A helical minibinder against a Solirubrobacter FCD domain-containing protein

The starting design is a minibinder of 82 residues whose three helices lie against a helical, largely nonpolar surface of an FCD domain-containing protein from Solirubrobacter. All structures and binding outcomes described here are computed, not measured.

Target sequence: MSAFELHNQLLELHAERHLAEETGVARIGSYMADLERDIARSHAAFVGAAVTEIATFHAQLSGPNFG

Starting design: MSPEELAEAKRSAREVIAVMDRAIELFRKAPVPSNEGEEAIRALNGMKAEPRREPQYAAQLPKAVAGLRLVIEVLEAKVAAQ

In silico complex, binder last:
């Protein structure tokens, strides 16, 4: 997934967390554990995708392919 | 290139460099794996050199700048939450 797509995924997960807290679903421990794990995984994926895209932009300016 | 086009290119280069500087600062502060943070900072420092030498290149990077603004948004939120 691109950094843009992962950013949108993070927004959706944060909205789900907010709704879970608002409705009381957050009291279900197994549900919240899974949701927090998904958020952490998506954040890590976003950082990795962003770093890759930054490196790609650098290569495009310099000419050489990253390979 | 006209004088007007060159002036705009220099203005664009300054904006791009400022966005890259902010991203570098945030990669240092935010809770990211150190190897990924160091890689990003190295690439950003390399990219800053191009608009300084060739300001017209900055005008060819609107997508890159948009992507860096997303990175800045996410990392600012993580720093604020620390």
């Amino acid at each position: 997934m691109s950094a843009f797509e992962l950013h949108n995924q993070l927004l959706e997960l944060h909205a789900e967390r907010h709704l879970a807290e608002e409705t009381g679903v957050a009291r279900i421990g197994s549900y919240m554990a899974d949701l927090e794990r998904d958020i952490a995984r998506s954040h890590a994926a976003f950082v990795g995708a962003a770093v890759t895209e930054i490196a790609t932009f650098h290569a495009q300016l310099s000419g050489p392919n990253f390979g | 290139m006209s004088p007007e086009e060159l002036a705009e290119a220099k203005r664009s280069a300054r904006e791009v460099i400022a966005v890259m500087d902010r991203a570098i600062e945030l990669f240092r502060k935010a809770p990211v794996p150190s190897n990924e943070g160091e890689e990003a900072i190295r690439a950003l420092n390399g990219m800053k050199a191009e608009p300084r030498r060739e300001p017209q290149y900055a005008a060819q990077l609107p997508k890159a700048v948009a992507g860096l603004r997303l990175v800045i948004e996410v990392l600012e939120a993580k720093v604020a939450a620390q």

The binder's Phe27, on helix 1, rests against target Val51 and Ile54. Helix 2 runs along the target from Val47 to Leu61, while helix 3 shares part of that strip and extends to target Phe4, His7, His43 and Phe46. Each candidate carries one replacement and is compared with the parent, the best design so far.

If E50D goes ahead, the parent is predicted to remain the better binder. Binder Glu50, on helix 2, has no stable contact with the target, yet shortening it by one methylene leaves no reliable model of the complex. The contacts do not explain this, and glutamate stays.

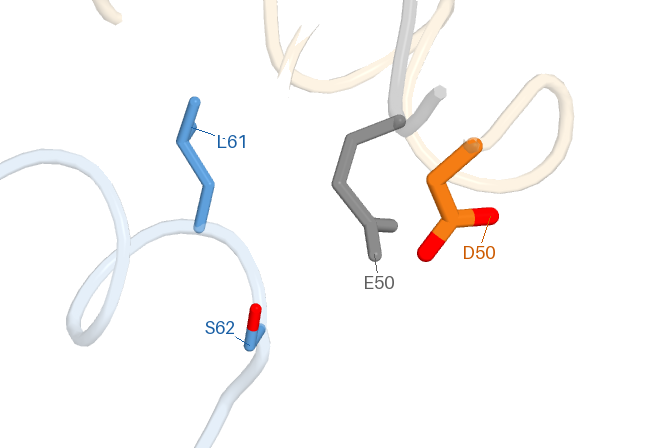
E50D is shown with the old side chain in gray, the new one in orange, and target Leu61 and Ser62 in blue. Only one of the repeated predictions is pictured each time, with dashes for its possible hydrogen bonds; the text counts only contacts that most of the models share.

The A43L candidate is weighed against the parent, and its computed binding is worse. Binder Ala43, on helix 2, sits against target Ile54, whereas the leucine version cannot be placed with confidence. There is probably too little room for a large branched side chain, and alanine is retained.

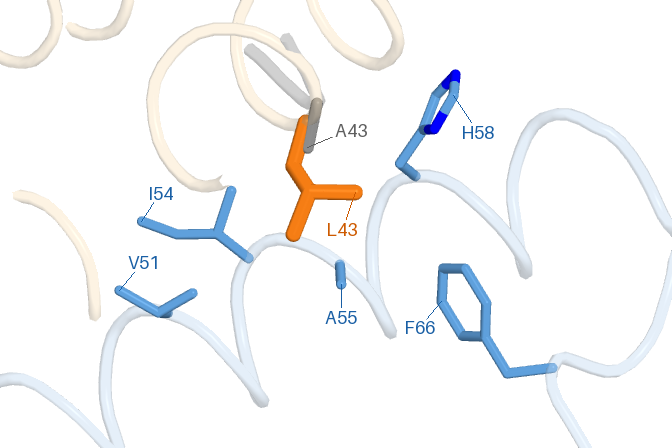
A43L is laid onto the parent's pose, with target Val51, Ile54, Ala55, His58 and Phe66.

The binder with M47L is expected to bind far less avidly than the parent. Its Met47, on helix 2, reaches target Phe57, His58 and Leu61; with leucine, no convincing bound arrangement emerges. A long, flexible chain may fit among these residues in a way that a shorter, branched one cannot. Methionine stays.

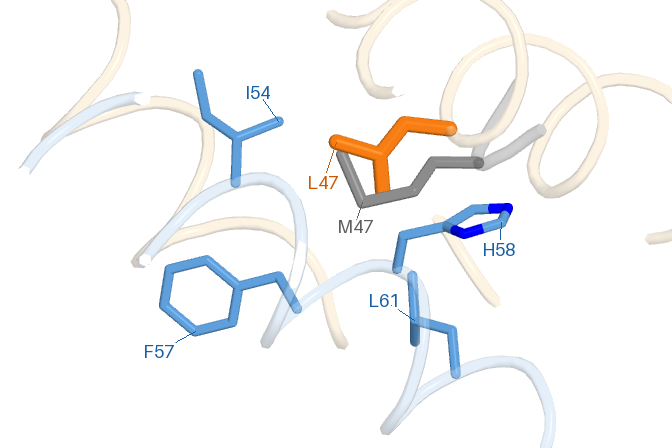
M47L is shown with target Ile54, Phe57, His58 and Leu61.

If V74H is made, the parent is predicted to be much the better binder. Binder Val74, on helix 3, touches target His7 and Phe46, and histidine leaves the binding mode uncertain. Its larger, polar ring plausibly crowds a site suited to a compact side chain. The replacement is dropped.

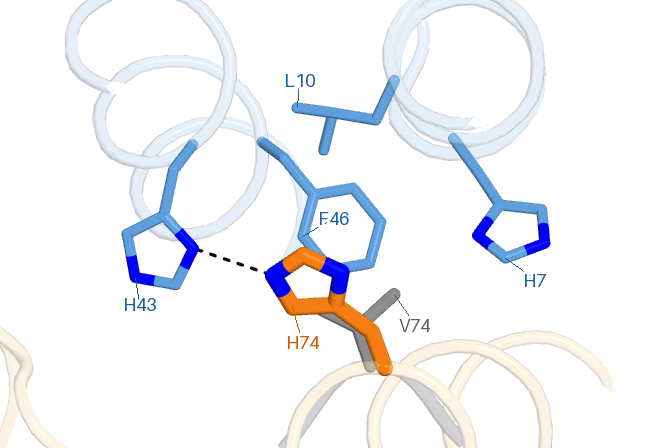
V74H is shown with target His7, Leu10, His43 and Phe46.

Set against the parent, P31H gives worse modelled binding. Binder Pro31, in the loop after helix 1, only grazes target His43, and the candidate has no dependable placement. Proline may matter more for restraining the loop than for that contact, and it is kept.

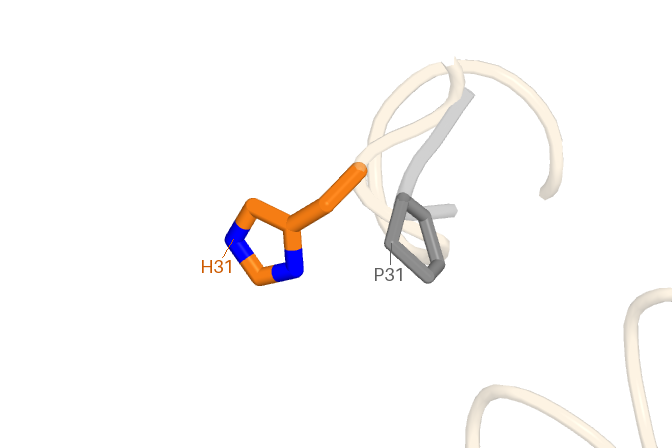
P31H is shown with no target residue near enough to be drawn.

With K78D, the binder is expected to hold the target more avidly than the parent does. Its Lys78, late in helix 3, leans on target His43; aspartate keeps the contact and adds a hydrogen bond, suggesting that a short acceptor suits the imidazole ring. Elsewhere, binder Ala40 meets target Val51 and binder Glu73 hydrogen-bonds to target His7, which loses its contact with binder Val74. This candidate becomes the parent.

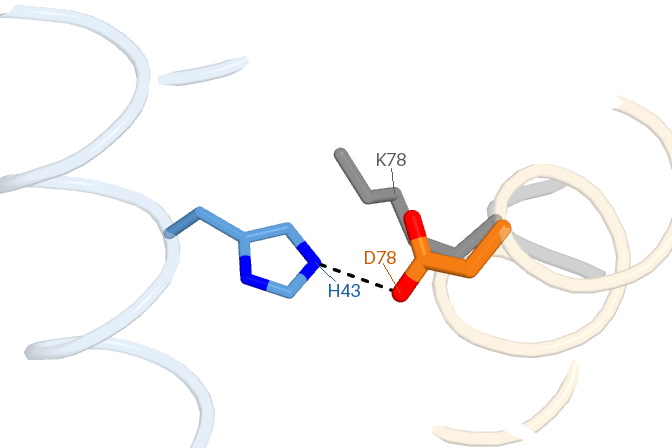
K78D is shown with target His43.

If A43S goes ahead, the parent is predicted to be outperformed. Serine lies against target Ile54 and His58, just as alanine does in this parent, and the hydrogen bond from binder Glu73 to target His7 disappears. These contacts do not account for the gain, although the contrast with leucine suggests that the position needs to stay small. Serine is carried forward.

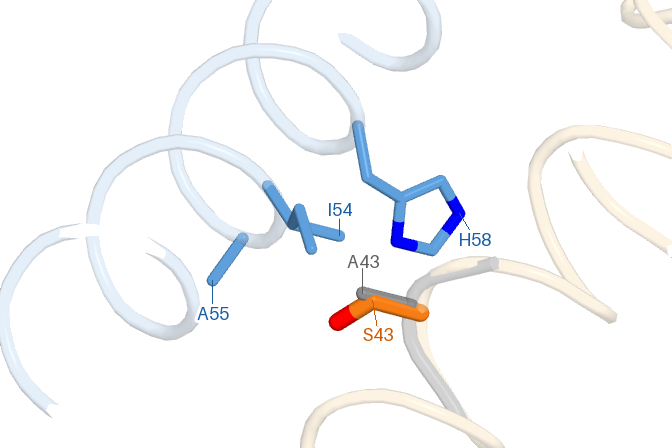
A43S is shown with target Ile54, Ala55 and His58.

The L70Y candidate falls below the parent in computed binding. Binder Leu70, on helix 3, covers target Phe4 and His7, and tyrosine reaches Phe46 as well. Touching more residues need not mean fitting better: the rigid ring or its hydroxyl may be awkward in this aromatic cluster. Leucine remains.

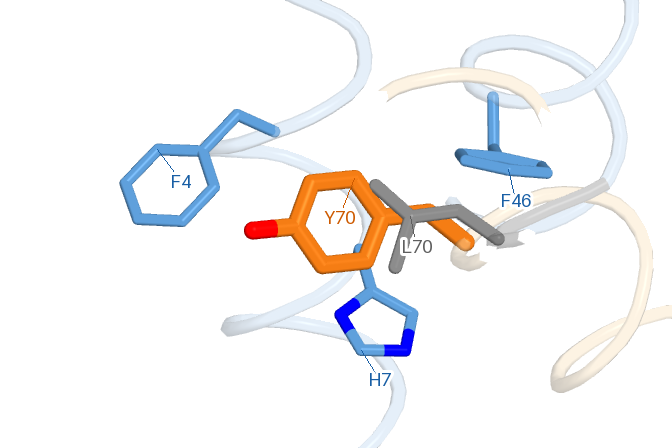
L70Y is shown with target Phe4, His7 and Phe46.

The binder with Y57K is predicted to bind more avidly than the parent. Its Tyr57, early in helix 3, rests on target Leu61. Lysine preserves that contact and donates a hydrogen bond to the same residue's backbone, while binder Glu50 comes against target Ser62. Either the new contacts or the removal of a bulky ring could be responsible. Lysine is adopted.

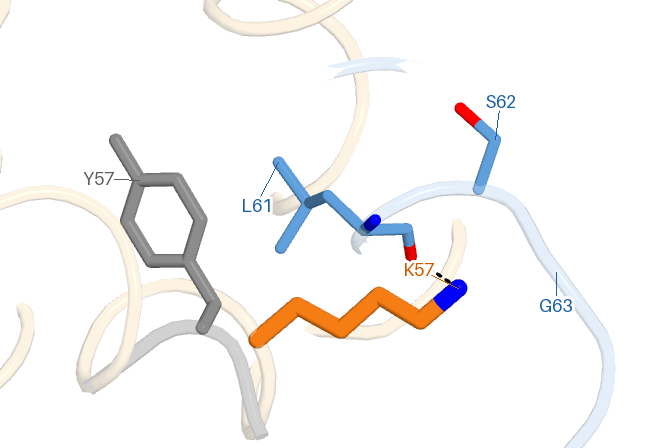
Y57K is shown with target Leu61, Ser62 and Gly63.

If V74L is made, the parent is expected to be the better binder by a wide margin. Binder Val74 now touches target Phe46 alone, and leucine yields no trustworthy complex. Since nonpolar leucine and polar histidine both fare so poorly, size or shape is the likelier constraint. Valine stays.

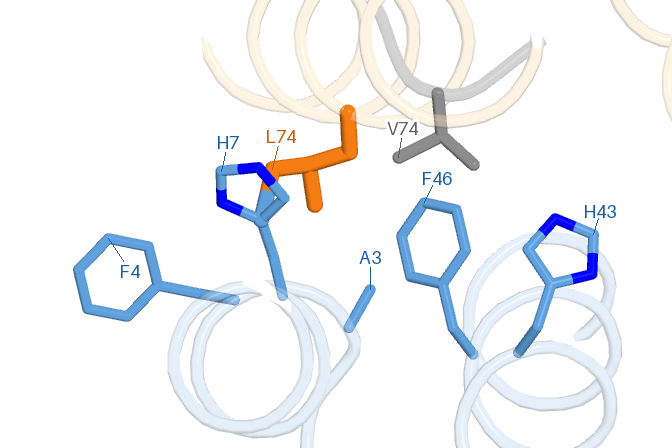
V74L is shown with target Ala3, Phe4, His7, His43 and Phe46.

Compared with the parent, L61Y has worse predicted binding. The binder's Leu61, on helix 3, only brushes the target's own Leu61. Tyrosine makes fuller contact, but binder Glu50 parts from target Leu61 and Ser62, and binder Lys57 loses its hydrogen bond to the target backbone. The ring seems to gain its place at its neighbours' expense, and it is not kept.

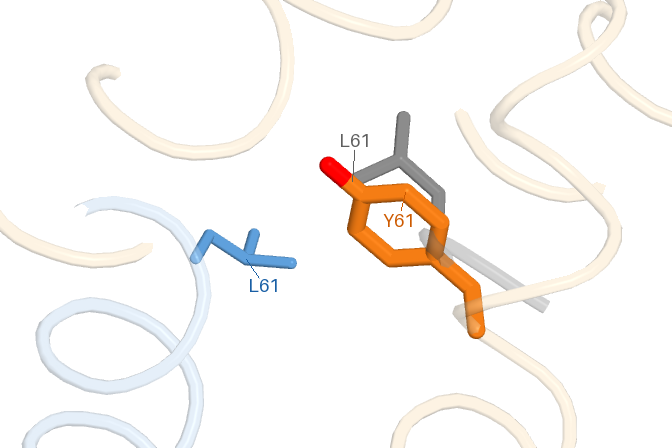
The binder's L61Y is shown with the target's Leu61.

With G67L, the modelled binder grips the target more avidly than the parent does. Its Gly67, midway along helix 3, makes no lasting contact, whereas leucine settles against target Ala50, Glu53 and Phe57. It probably fills vacant space, and it also favors a helix more than glycine does. Binder Leu61 and Leu70 gain contacts with target Leu61 and Phe46 respectively, although binder Glu50 leaves target Ser62 and binder Lys57 gives up its hydrogen bond. This is the new parent.

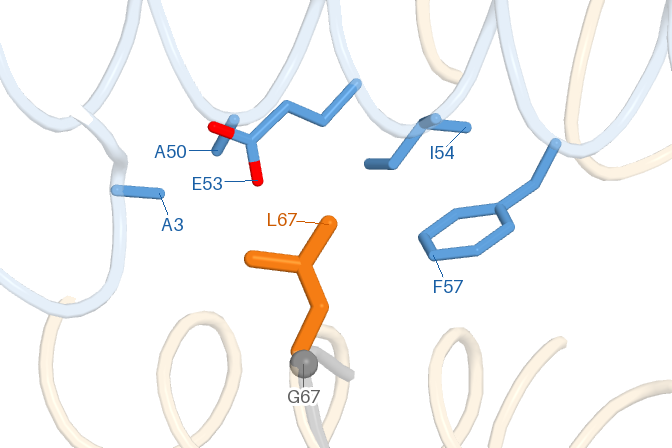
G67L is shown with target Ala3, Ala50, Glu53, Ile54 and Phe57.

If L67K goes ahead, the parent is predicted to bind far better. Lysine still touches target Glu53 and Phe57, and even forms a salt bridge with Glu53, but it loses leucine's contact with target Ala50. The ion pair apparently cannot repay the lost packing and the cost of drawing a charge out of water. Leucine is retained.

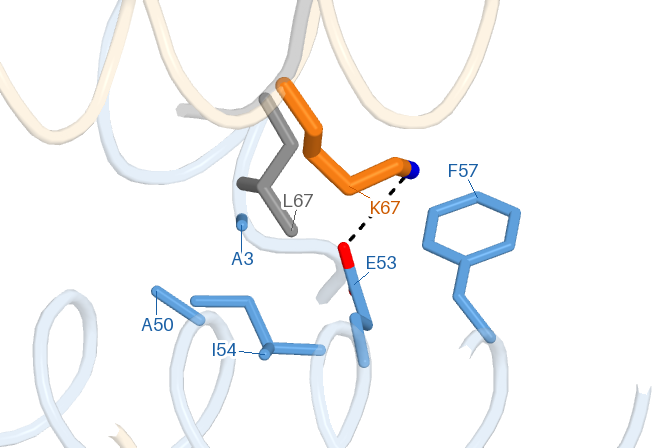
L67K is shown with target Ala3, Ala50, Glu53, Ile54 and Phe57.

The A40L candidate is assessed against the parent, and its computed binding is worse. Binder Ala40, on helix 2, touches target Val51, and leucine extends to Ile54 too. The surroundings rearrange: target Ile54 trades binder Phe27 and Ser43 for Leu67, and target Val47 trades binder Val32 for Phe27. The extra bulk appears to disturb an existing fit, so alanine stays.

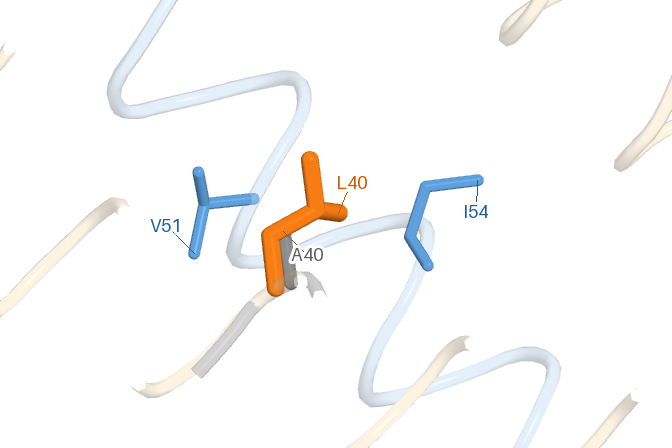
A40L is shown with target Val51 and Ile54.

The binder with E73A is expected to bind about as avidly as the parent. Its Glu73, on helix 3, is again hydrogen-bonded to target His7 in this parent. Alanine has no persistent contact, and binder Leu70 slips off target Phe46. The hydrogen bond seems to contribute little, perhaps because water can substitute for it. The parent stands.

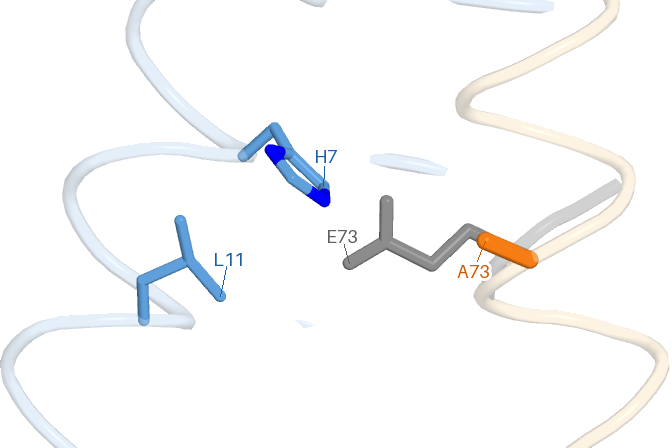
E73A is shown with target His7 and Leu11.

If K57L is made, the parent is predicted to be roughly matched. Binder Lys57 no longer has a consistent partner on the target, and leucine finds none either. The charge therefore looks dispensable here, and the earlier gain may have owed something to removing tyrosine. Lysine is left in place.

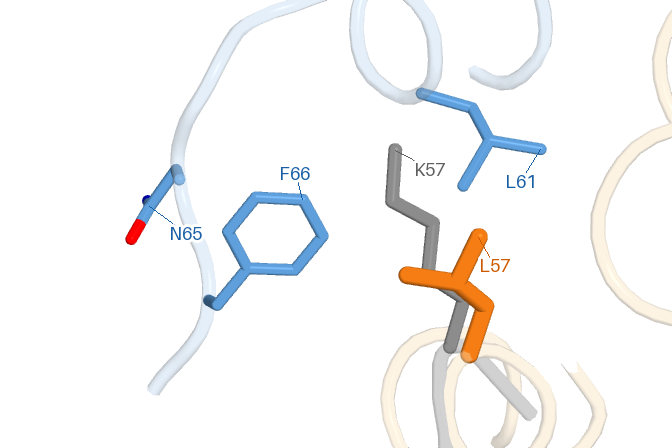
K57L is shown with target Leu61, Asn65 and Phe66.

Judged against the parent, L44A has far worse computed binding. Binder Leu44, on helix 2, presses against target Ile54, and trimming it to alanine leaves the complex poorly defined. The missing carbons probably open a cavity in the middle of the interface and may loosen the binder's own fold. Leucine is kept.

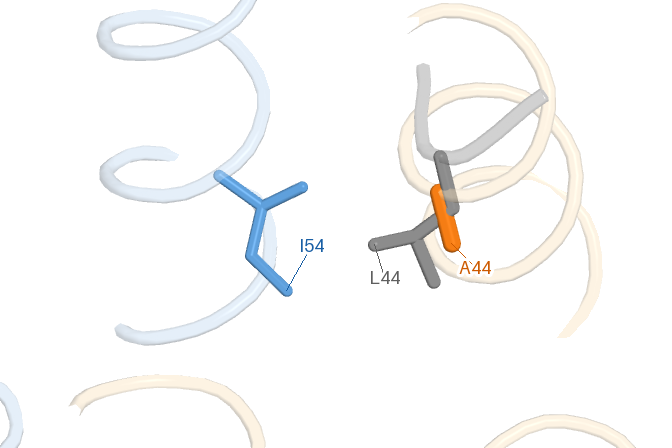
L44A is shown with target Ile54.

The best design overall is the G67L candidate, which also carries K78D, A43S and Y57K. It is predicted to bind far better than the starting design, and its interface is modelled with confidence.

Final design: MSPEELAEAKRSAREVIAVMDRAIELFRKAPVPSNEGEEAIRSLNGMKAEPRREPQKAAQLPKAVALLRLVIEVLEADVAAQ

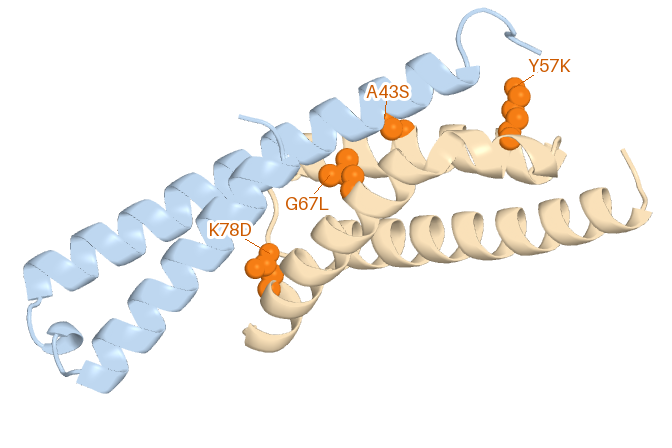
The final complex is shown with the target in pale blue, the binder in pale orange, and side chains that differ from the start as orange spheres.

The predictions favor a binder that covers the target's strip of Ala50, Val51, Ile54 and Phe57 with nonpolar side chains of closely matched size. On the binder, this means leucine at 44 against target Ile54, flexible methionine at 47 among target Phe57, His58 and Leu61, and leucine at 67 reaching target Ala50. Small residues are preferred alongside them, with alanine at 40 and serine at 43.

Farther along helix 3, the models favor leucine at 70 and compact valine at 74 against target Phe46, and aspartate at 78 as a hydrogen-bond partner for target His43. Binder positions 57 and 73 allow some latitude. The changes to avoid are added bulk at 40, 43, 61, 70 or 74, a shorter side chain at 44, 47 or 50, loss of the loop proline at 31, and lysine at 67, even with a salt bridge on offer.